User: The target is an IDEAL domain-containing protein from Cohnella.

Target sequence: MNRYEKRIDGLRAVEVLCYSVCLHLLIEEQRANLAAKAALIDLYADERFWELEGRDRECRVRQLAVSRSIQAMQNR

Starting nanobody: EVQLVESGGGLVKPGGSLRLSCAASGFTESLNFMAWFRQAPGKEREFVSAIEGDSNTHYADSVKGRFTISRDNAKNSLYLQMNSLRAEDTAVYYCAAIDVYTPDDSLDDLIVWGQGTLVTVSS

Folding the sequences together gives this model.
């Protein structure tokens, strides 16, 4: 599996957590889905995410998901 | 466990100002996000403002330009300066902390809430 494929699998592994955080904050599924997609794009570009493992990686996912959820709240 | 205590609410005339404070205590090392929400009678709780880190601020459109969020990390305190107050700003204001690091997988503890402080804007 090449580096690109491993990174895509890494993002897929955290999609549910990312969406769940956004849904918890935004309540509405459509808004949560949009925020989660934006957060996943941020995570792909985030060098810290790829350097972290286990709980620390999960905390980084929560951090970026919260950041995008707050931006969505601001636009309402 | 993080605990939040709000103060500074009260009665003020339209056009007036108030400054809300929120003191955070307990396990505060994970408090990268802090926020203010408000709930008017008969309405859902709504977002007012948030700060990520020291200076990355966000505001609801209805308060932008009138309210300023800030924090003092040395005192573990969050502030909301509210200027040009209007009757529609009348609400219970809640301090919130968003804890992205927890010892379990549950999201039930993602947001820690204060007890709220009442702001009444009335002639």
């Amino acid at each position: 599996m090449n580096r690109y494929e491993k990174r895509i699998d890494g993002l897929r592994a955290v999609e549910v957590l990312c969406y769940s955080v956004c849904l918890h904050l935004l309540i509405e599924e459509q808004r949560a889905n949009l925020a989660a997609k934006a957060a996943l794009i941020d995570l792909y570009a985030d060098e810290r995410f790829w350097e972290l493992e286990g709980r620390d990686r999960e905390c980084r996912v929560r951090q970026l998901a919260v950041s995008r959820s707050i931006q969505a709240m601001q636009n309402r | 466990e993080v605990q939040l205590v709000e103060s500074g609410g009260g009665l003020v005339k339209p056009g007036g100002s108030l400054r809300l404070s929120c003191a955070a205590s307990g396990f505060t090392e994970s408090l990268n996000f802090m926020a203010w929400f408000r709930q008017a009678p008969g309405k859902e709780r709504e977002f007012v403002s948030a700060i990520e880190g020291d200076s990355n601020t966000h505001y609801a459109d209805s308060v932008k330009g009138r309210f300023t969020i800030s924090r003092d990390n040395a005192k573990n305190s969050l502030y909301l300066q509210m200027n040009s107050l209007r009757a529609e700003d009348t609400a219970v204001y809640y301090c919130a902390a968003i804890d992205v690091y927890t010892p379990d997988d549950s999201l039930d503890d993602l947001i820690v809430w204060g007890q709220g402080t009442l702001v009444t804007v009335s002639s």

Expert: Every structure and binding effect described here is a computed prediction, not a measurement.

User: Numbering sequentially along each chain, binder Tyr101 rests against target Cys59, and binder Thr102 hydrogen-bonds to target Arg62. Is Tyr101→Asn + Thr102→Ile, in CDR3, favourable for binding?

Expert: Yes, it is predicted to be favourable, and this mutant becomes the current lead. Asn101 still meets Cys59, Ile102 lies against Arg62, and binder Val100 gains a backbone hydrogen bond to that arginine. Isoleucine may suit the greasy stem of arginine, though neither swap can be credited alone.

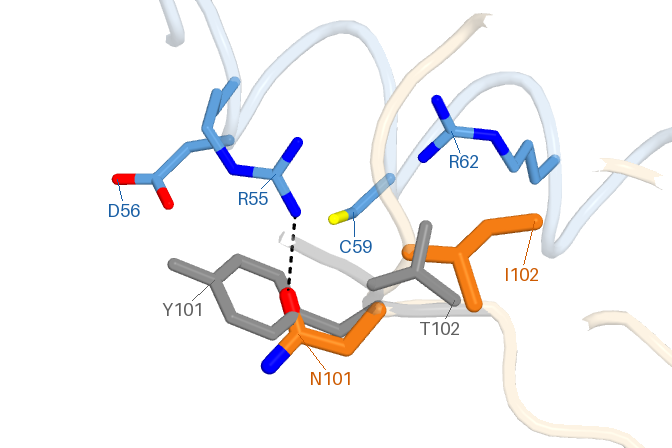
Tyr101→Asn + Thr102→Ile, with old side chains in gray, new ones in orange, and target Arg55, Cys59 and Arg62 in blue. Throughout, dashed lines are the polar contacts of just the one model drawn; the description keeps to bonds found in a majority of the models.

User: Where does Phe33→Ser + Val100→Phe + Leu107→Thr stand against the current lead? Phe33 in CDR1 covers target Gln63, Val66, Ser67 and Ile70. In CDR3, Val100 meets target Arg62, and Leu107 sits on target Ser20, Val21 and His24.

Expert: Far behind, as modelled. Ser33 only grazes Ile70 and Thr107 keeps just His24, although Phe100 extends to Gln63 and Val66. Stripping hydrophobic cover from two helical patches probably outweighs anything the new ring adds.

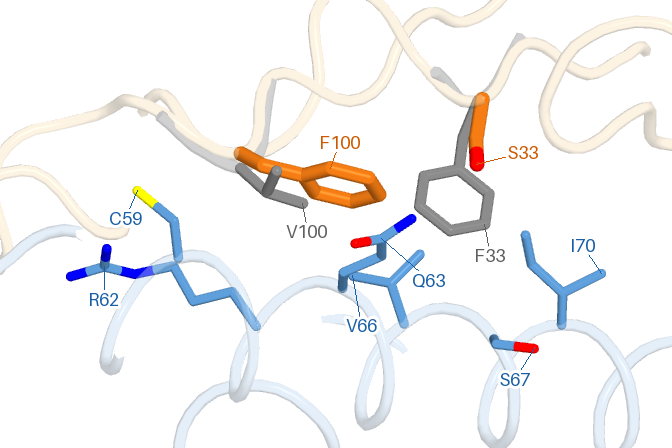
Phe33→Ser + Val100→Phe beside target Arg62, Gln63, Val66 and Ile70.

User: Phe33→Tyr + Leu107→Thr alters the same ring over target Val66 and Ile70 and the same leucine over target Val21. What is the predicted consequence?

Expert: Decline. Tyr33 retains most of the ring's contacts but loses target Gln63, while Thr107 again gives up target Ser20 and Val21. The setback is smaller than the previous one, perhaps because an aromatic ring remains or because binder Val100 is unchanged.

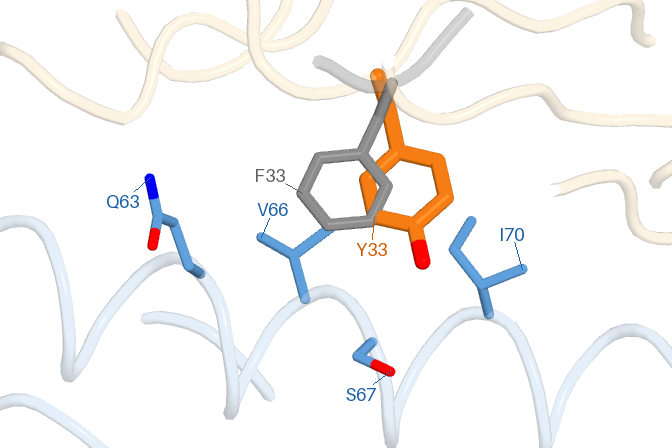
Phe33→Tyr with target Gln63, Val66, Ser67 and Ile70.

User: Does Phe33→Val + His58→Val + Ile102→Trp strengthen or weaken binding? Binder Phe33 and His58, the latter in CDR2, both touch target Ile70, and Ile102 leans on target Arg62.

Expert: It is predicted to weaken it greatly. Val33 reaches only target Val66 and Ile70, and Val58 moves to target Gln74. Binder Phe47 loses Ile70 and Gln74, and binder Tyr59 loses its backbone bond to Gln74. Trp102 makes backbone bonds to target Arg55 and Arg62, apparently too little to offset the loosened aromatic cluster.

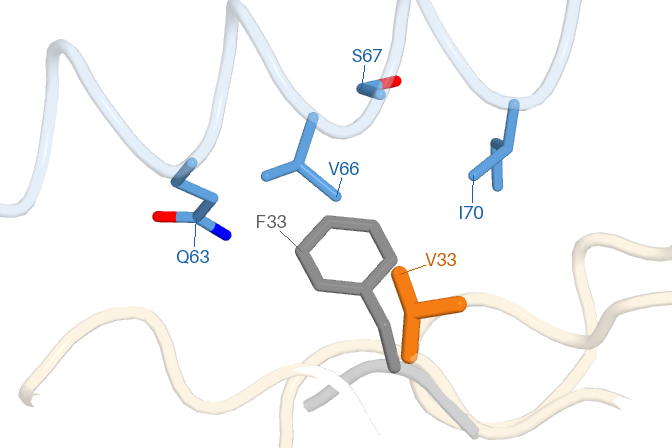
Phe33→Val facing target Gln63, Val66, Ser67 and Ile70.

User: Is Asn32→Ser + Asp104→Asn a favourable change? Asn32 brushes target Gln63, and Asp104 sits near the like charge of target Glu58.

Expert: Neutral in the prediction, so it is not kept. Ser32 has no lasting contact, while Asn104 touches target Leu17 and hydrogen-bonds to target Glu58 and Arg62. Removing the repulsion brings no net gain, and the new bonds may merely replace bonds to water.

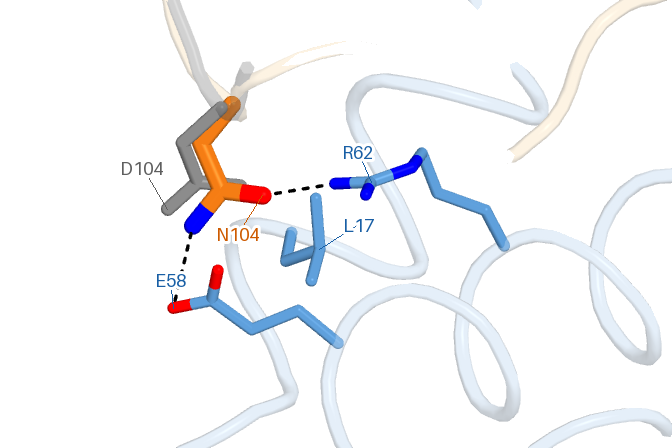
Asp104→Asn among target Leu17, Glu58 and Arg62.

User: Where does Ala50→Val + Val100→Thr + Asp108→Thr stand? Ala50 touches target Ile70, Val100 lies against target Arg62, and Asp108 skims target His24.

Expert: It is computed to fall far behind the current lead. All three positions keep their partners, and Thr100 adds target Gln63. Binder His58 gains target Gln74, while binder Asn101 loses target Cys59. These contacts do not explain so large a drop.

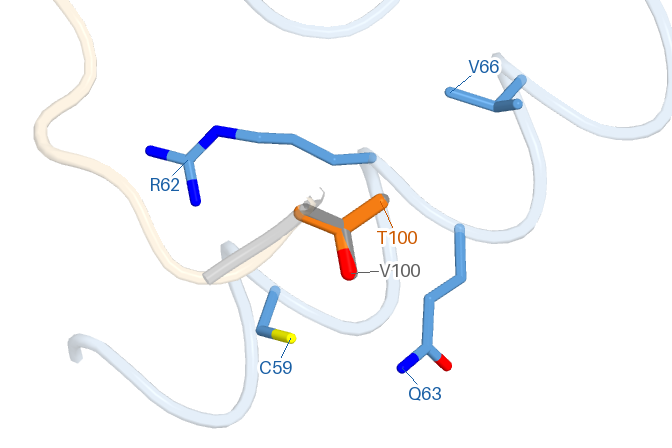
Val100→Thr near target Cys59, Arg62, Gln63 and Val66.

User: Give a verdict on the predicted effect of Phe33→Met + Leu107→Thr. The ring spans four target residues from Gln63 to Ile70, and the leucine covers target Ser20, Val21 and His24.

Expert: Decline, and a large one. Met33 holds only target Val66 and Ile70, and Thr107 touches His24 without the former backbone bond. Flexible methionine may be a poor substitute for a broad, flat ring, though the threonine could share the blame.

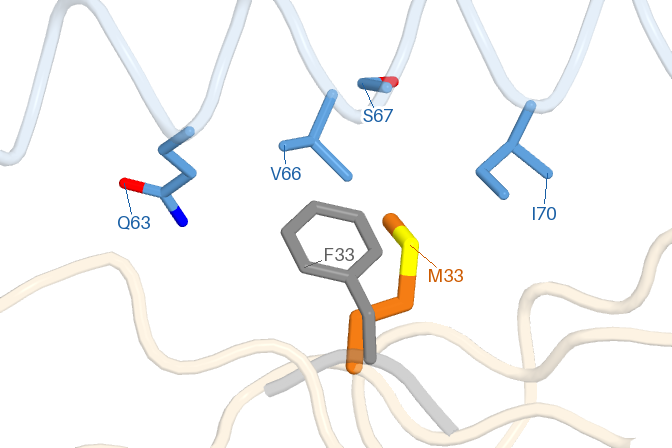
Phe33→Met alongside target Gln63, Val66, Ser67 and Ile70.

User: Does His58→Tyr + Asp104→Ser + Ile111→Val strengthen or weaken binding? His58 contacts target Ile70, Asp104 is near target Glu58, and Ile111 rests on target Leu25.

Expert: It is predicted to strengthen it, and all three swaps enter the current lead. Tyr58 spreads across target Ile70, Gln71 and Gln74, whereas Ser104 and Val111 make only faint contact. The larger ring's coverage of the helix is a plausible cause. Charge relief may contribute, but the earlier mutant that removed Asp104 shows no gain.

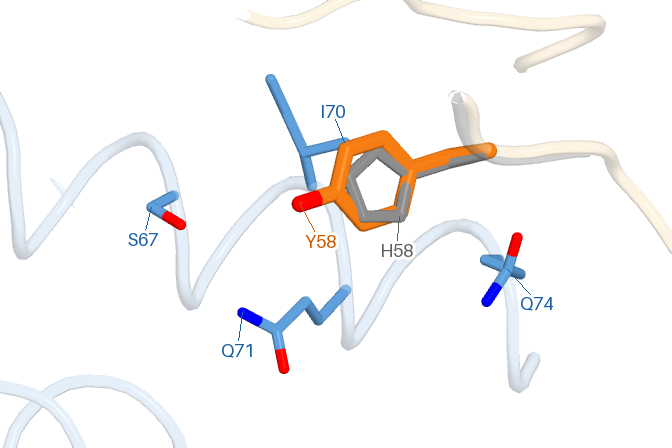
His58→Tyr with target Ser67, Ile70, Gln71 and Gln74.

User: Is Ser55→Gly + Leu107→Ile favourable? Binder Ser55 has no stable partner, while Leu107 covers target Ser20, Val21 and His24.

Expert: Predicted to be neutral, so the current lead stays. Gly55 remains out of contact, and Ile107 keeps Val21 and His24 but loses Ser20 and the backbone bond to His24. Binder Ser104 gains a hydrogen bond to target Glu58. Hydrophobic cover of Val21, which threonine fails to provide, may be what matters here.

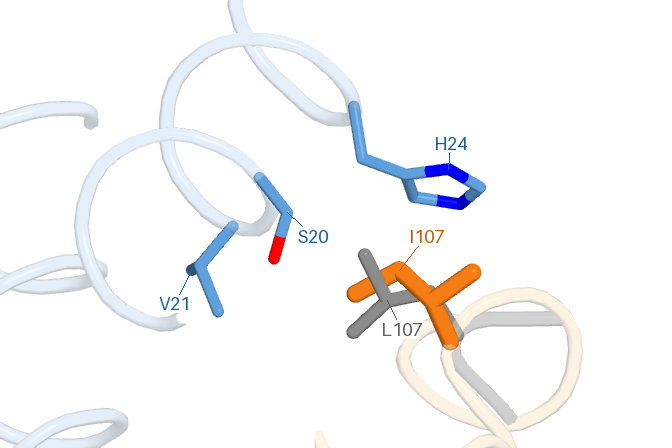
Leu107→Ile beside target Ser20, Val21 and His24.

User: Where does Glu52→Leu + Tyr59→Thr + Leu107→Thr stand? Glu52 hydrogen-bonds to target Ser67, Tyr59 makes a backbone bond to target Gln74, and Leu107 occupies the patch around target Val21.

Expert: Far behind the current lead in predicted binding. No reliable pose emerges, so new contacts cannot be assigned. Losing a polar partner for Ser67 along with a hydrophobic anchor is one possible explanation.

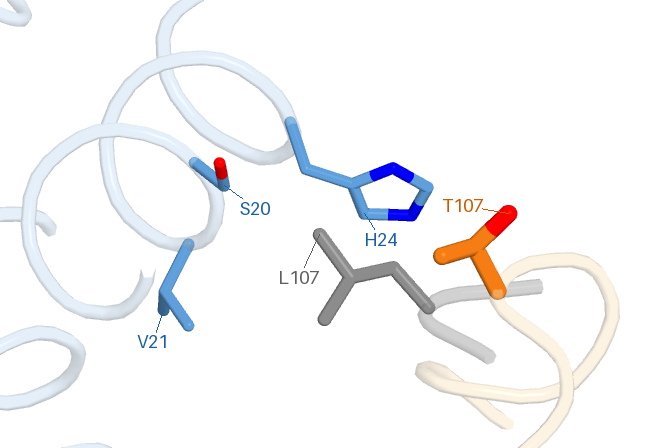
Leu107→Thr, with the mutant overlaid on the earlier pose, near target Ser20, Val21 and His24.

User: What is the predicted effect of Asn32→Asp + Ile102→Val + Ser104→Ala? Asn32 grazes target Gln63, Ile102 both touches and backbone-bonds to target Arg62, and Ser104 skims target Glu58 and Arg62.

Expert: None, and the swaps are left behind. Asp32 hydrogen-bonds to Gln63, Val102 keeps the backbone bond but loses the packing, and Ala104 brushes target Leu17 and Arg62. Either these side chains matter little or small gains and losses cancel.

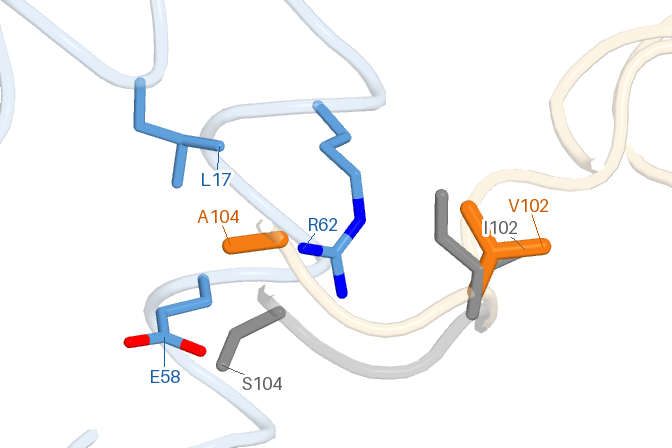
Ile102→Val + Ser104→Ala with target Leu17, Glu58 and Arg62.

User: Does Asn101→Ser + Ile102→Val + Leu110→Val strengthen or weaken binding? Asn101 touches target Cys59 and backbone-bonds to target Arg55, Ile102 meets target Arg62, and Leu110 lies on target His24 and Leu25.

Expert: It is expected to weaken it. Ser101 scarcely reaches Cys59, Val102 keeps only its backbone bond, and Val110 loses steady contact. Binder Glu52 also loses its bond to target Ser67. Valine at 110 is probably too short to reach the helix.

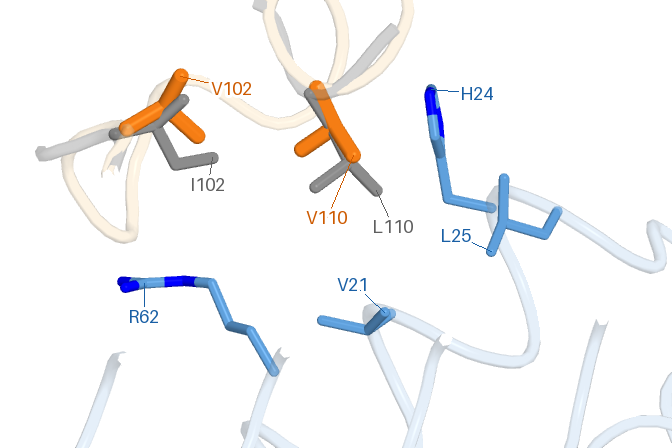
Ile102→Val + Leu110→Val with target Val21, His24, Leu25 and Arg62.

User: Is Asn32→Val + Tyr58→Lys + Ile98→Leu favourable? Asn32 brushes target Gln63, Tyr58 covers target Ile70, Gln71 and Gln74, and Ile98 presses on target Val66.

Expert: No, it is predicted to be strongly unfavourable, and its placement is too uncertain to read contacts from. Lysine puts a flexible, charged chain in place of a flat ring, which may be costly, but the other swaps could also contribute.

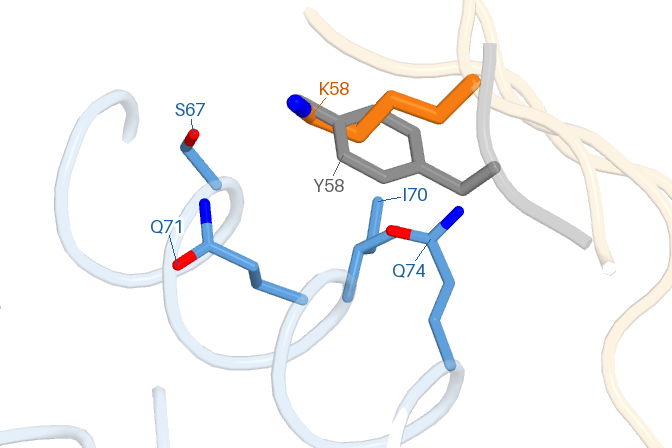
Tyr58→Lys near target Ser67, Ile70, Gln71 and Gln74.

User: Where does Thr57→Leu + Asn101→Ser + Ile102→Val stand? Thr57 just reaches target Gln74, Asn101 engages target Arg55 and Cys59, and Ile102 engages target Arg62.

Expert: Level with the current lead as modelled, so it is not adopted. Leu57 and Ser101 make only glancing contacts, and Val102 retains its backbone bond. The same swaps at 101 and 102 appear in the Leu110→Val mutant, which points to position 110 as the cause of that decline, unless Leu57 compensates here.

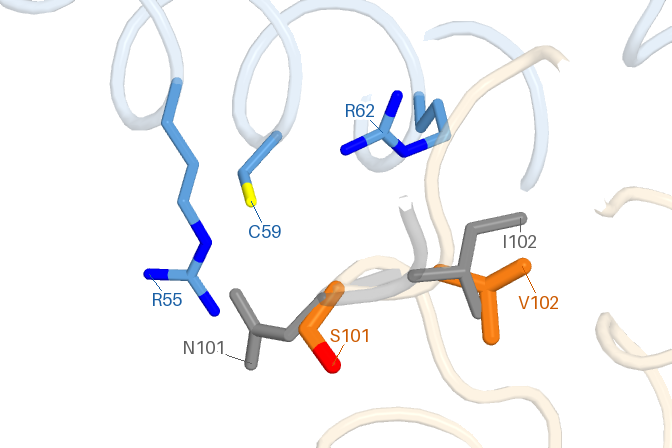
Asn101→Ser + Ile102→Val beside target Arg55, Cys59 and Arg62.

User: Sum up the predicted effect of Phe33→Lys + Ala50→Lys + Tyr59→Ser. Phe33 and Ala50 both contact target Ile70, and Tyr59 backbone-bonds to target Gln74.

Expert: Decline, a steep one, with no trustworthy pose. Two lysines would probably crowd the nonpolar surface around Ile70 and bring charges that are costly to bury.

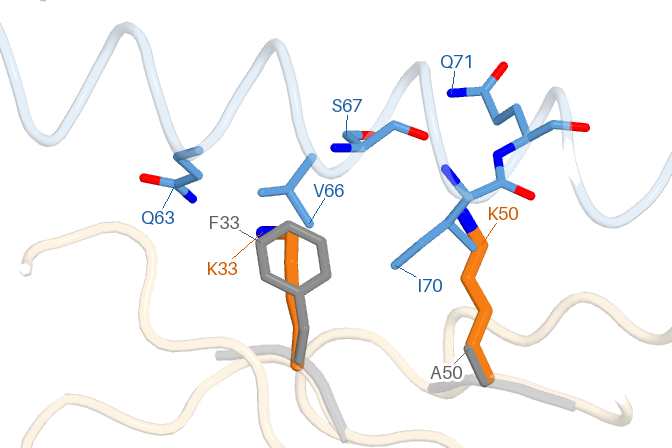
Phe33→Lys + Ala50→Lys, with the mutant overlaid on the earlier pose, by target Val66, Ser67 and Ile70.

User: Does Glu52→Gln + Val100→Gln + Ser104→Glu strengthen or weaken binding? Glu52 bonds to target Ser67, Val100 holds target Arg62, and Ser104 lightly touches target Glu58 and Arg62.

Expert: It is predicted to weaken it sharply, and the binder shifts. Gln52 bonds to the backbone of target Gln63, Gln100 moves to target Cys59, and Glu104 finds no steady partner. Binder Leu110 gains contacts, but binder Phe33 and Ala50 lose some. Losing the hold on Arg62 and Ser67 may drive the shift, though no single swap is isolated.

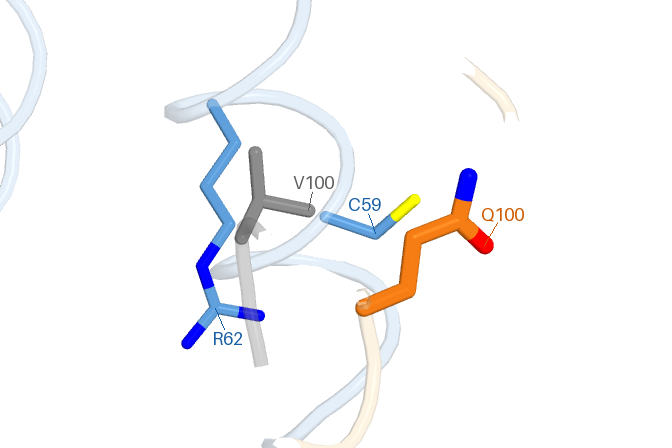
Val100→Gln, with the old binder overlaid on the new pose, near target Cys59 and Arg62.

User: Is Leu107→Ile + Asp108→Ala favourable? Leu107 sits on target Ser20, Val21 and His24, and Asp108 grazes that histidine.

Expert: Neither favourable nor harmful in the prediction, so the current lead stands. Ile107 again holds Val21 and His24, and Ala108 remains marginal. This supports the idea that position 107 accepts either of these similarly sized hydrophobic side chains.

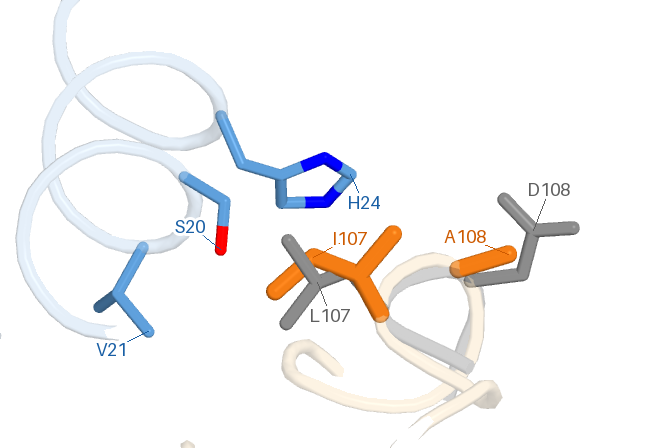
Leu107→Ile + Asp108→Ala with target Ser20, Val21 and His24.

User: Which design is best overall?

Expert: The one carrying His58→Tyr + Tyr101→Asn + Thr102→Ile + Asp104→Ser + Ile111→Val. It is predicted to bind better than the starting nanobody, with a confidently modelled interface.

Final sequence: EVQLVESGGGLVKPGGSLRLSCAASGFTESLNFMAWFRQAPGKEREFVSAIEGDSNTYYADSVKGRFTISRDNAKNSLYLQMNSLRAEDTAVYYCAAIDVNIPSDSLDDLVVWGQGTLVTVSS

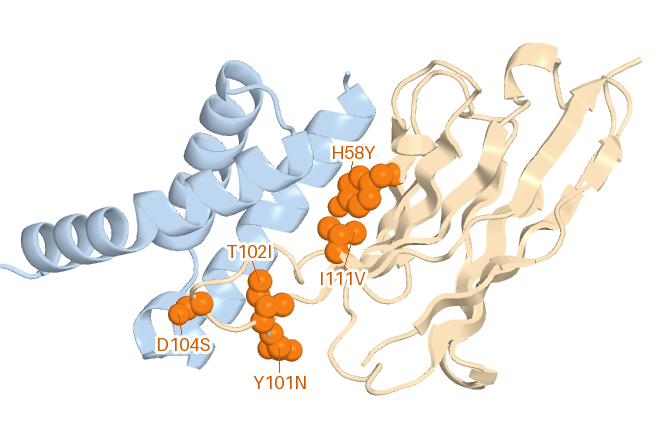
The whole final complex, with the target pale blue, the binder pale orange, and side chains that differ from the start as orange spheres.

User: What does this target want from a binder?

Expert: The predictions favour hydrophobic cover on two helical patches. The first, from target Gln63 to Gln74, takes aromatic rings at binder Phe33 and Tyr58, supported by framework Phe37 and Phe47 on target Met73. Around them sit the binder's small Ala50, aliphatic Ile98, and Glu52, which bonds to target Ser67. The second patch, target Val21, His24 and Leu25, takes leucine or isoleucine at binder position 107 and apparently needs leucine's reach at 110.

Binder residues 100 to 102 add backbone bonds to target Arg55 and Arg62. Valine is favoured at 100, asparagine or serine serves at 101, and isoleucine or valine at 102. Binder position 104 tolerates small uncharged residues.

The predictions argue against losing the rings at 33 and 58, putting lysine near target Ile70, replacing Val100 or Glu52, enlarging Ala50, and shortening 107 or 110. Each warning is an inference from mutants carrying several swaps.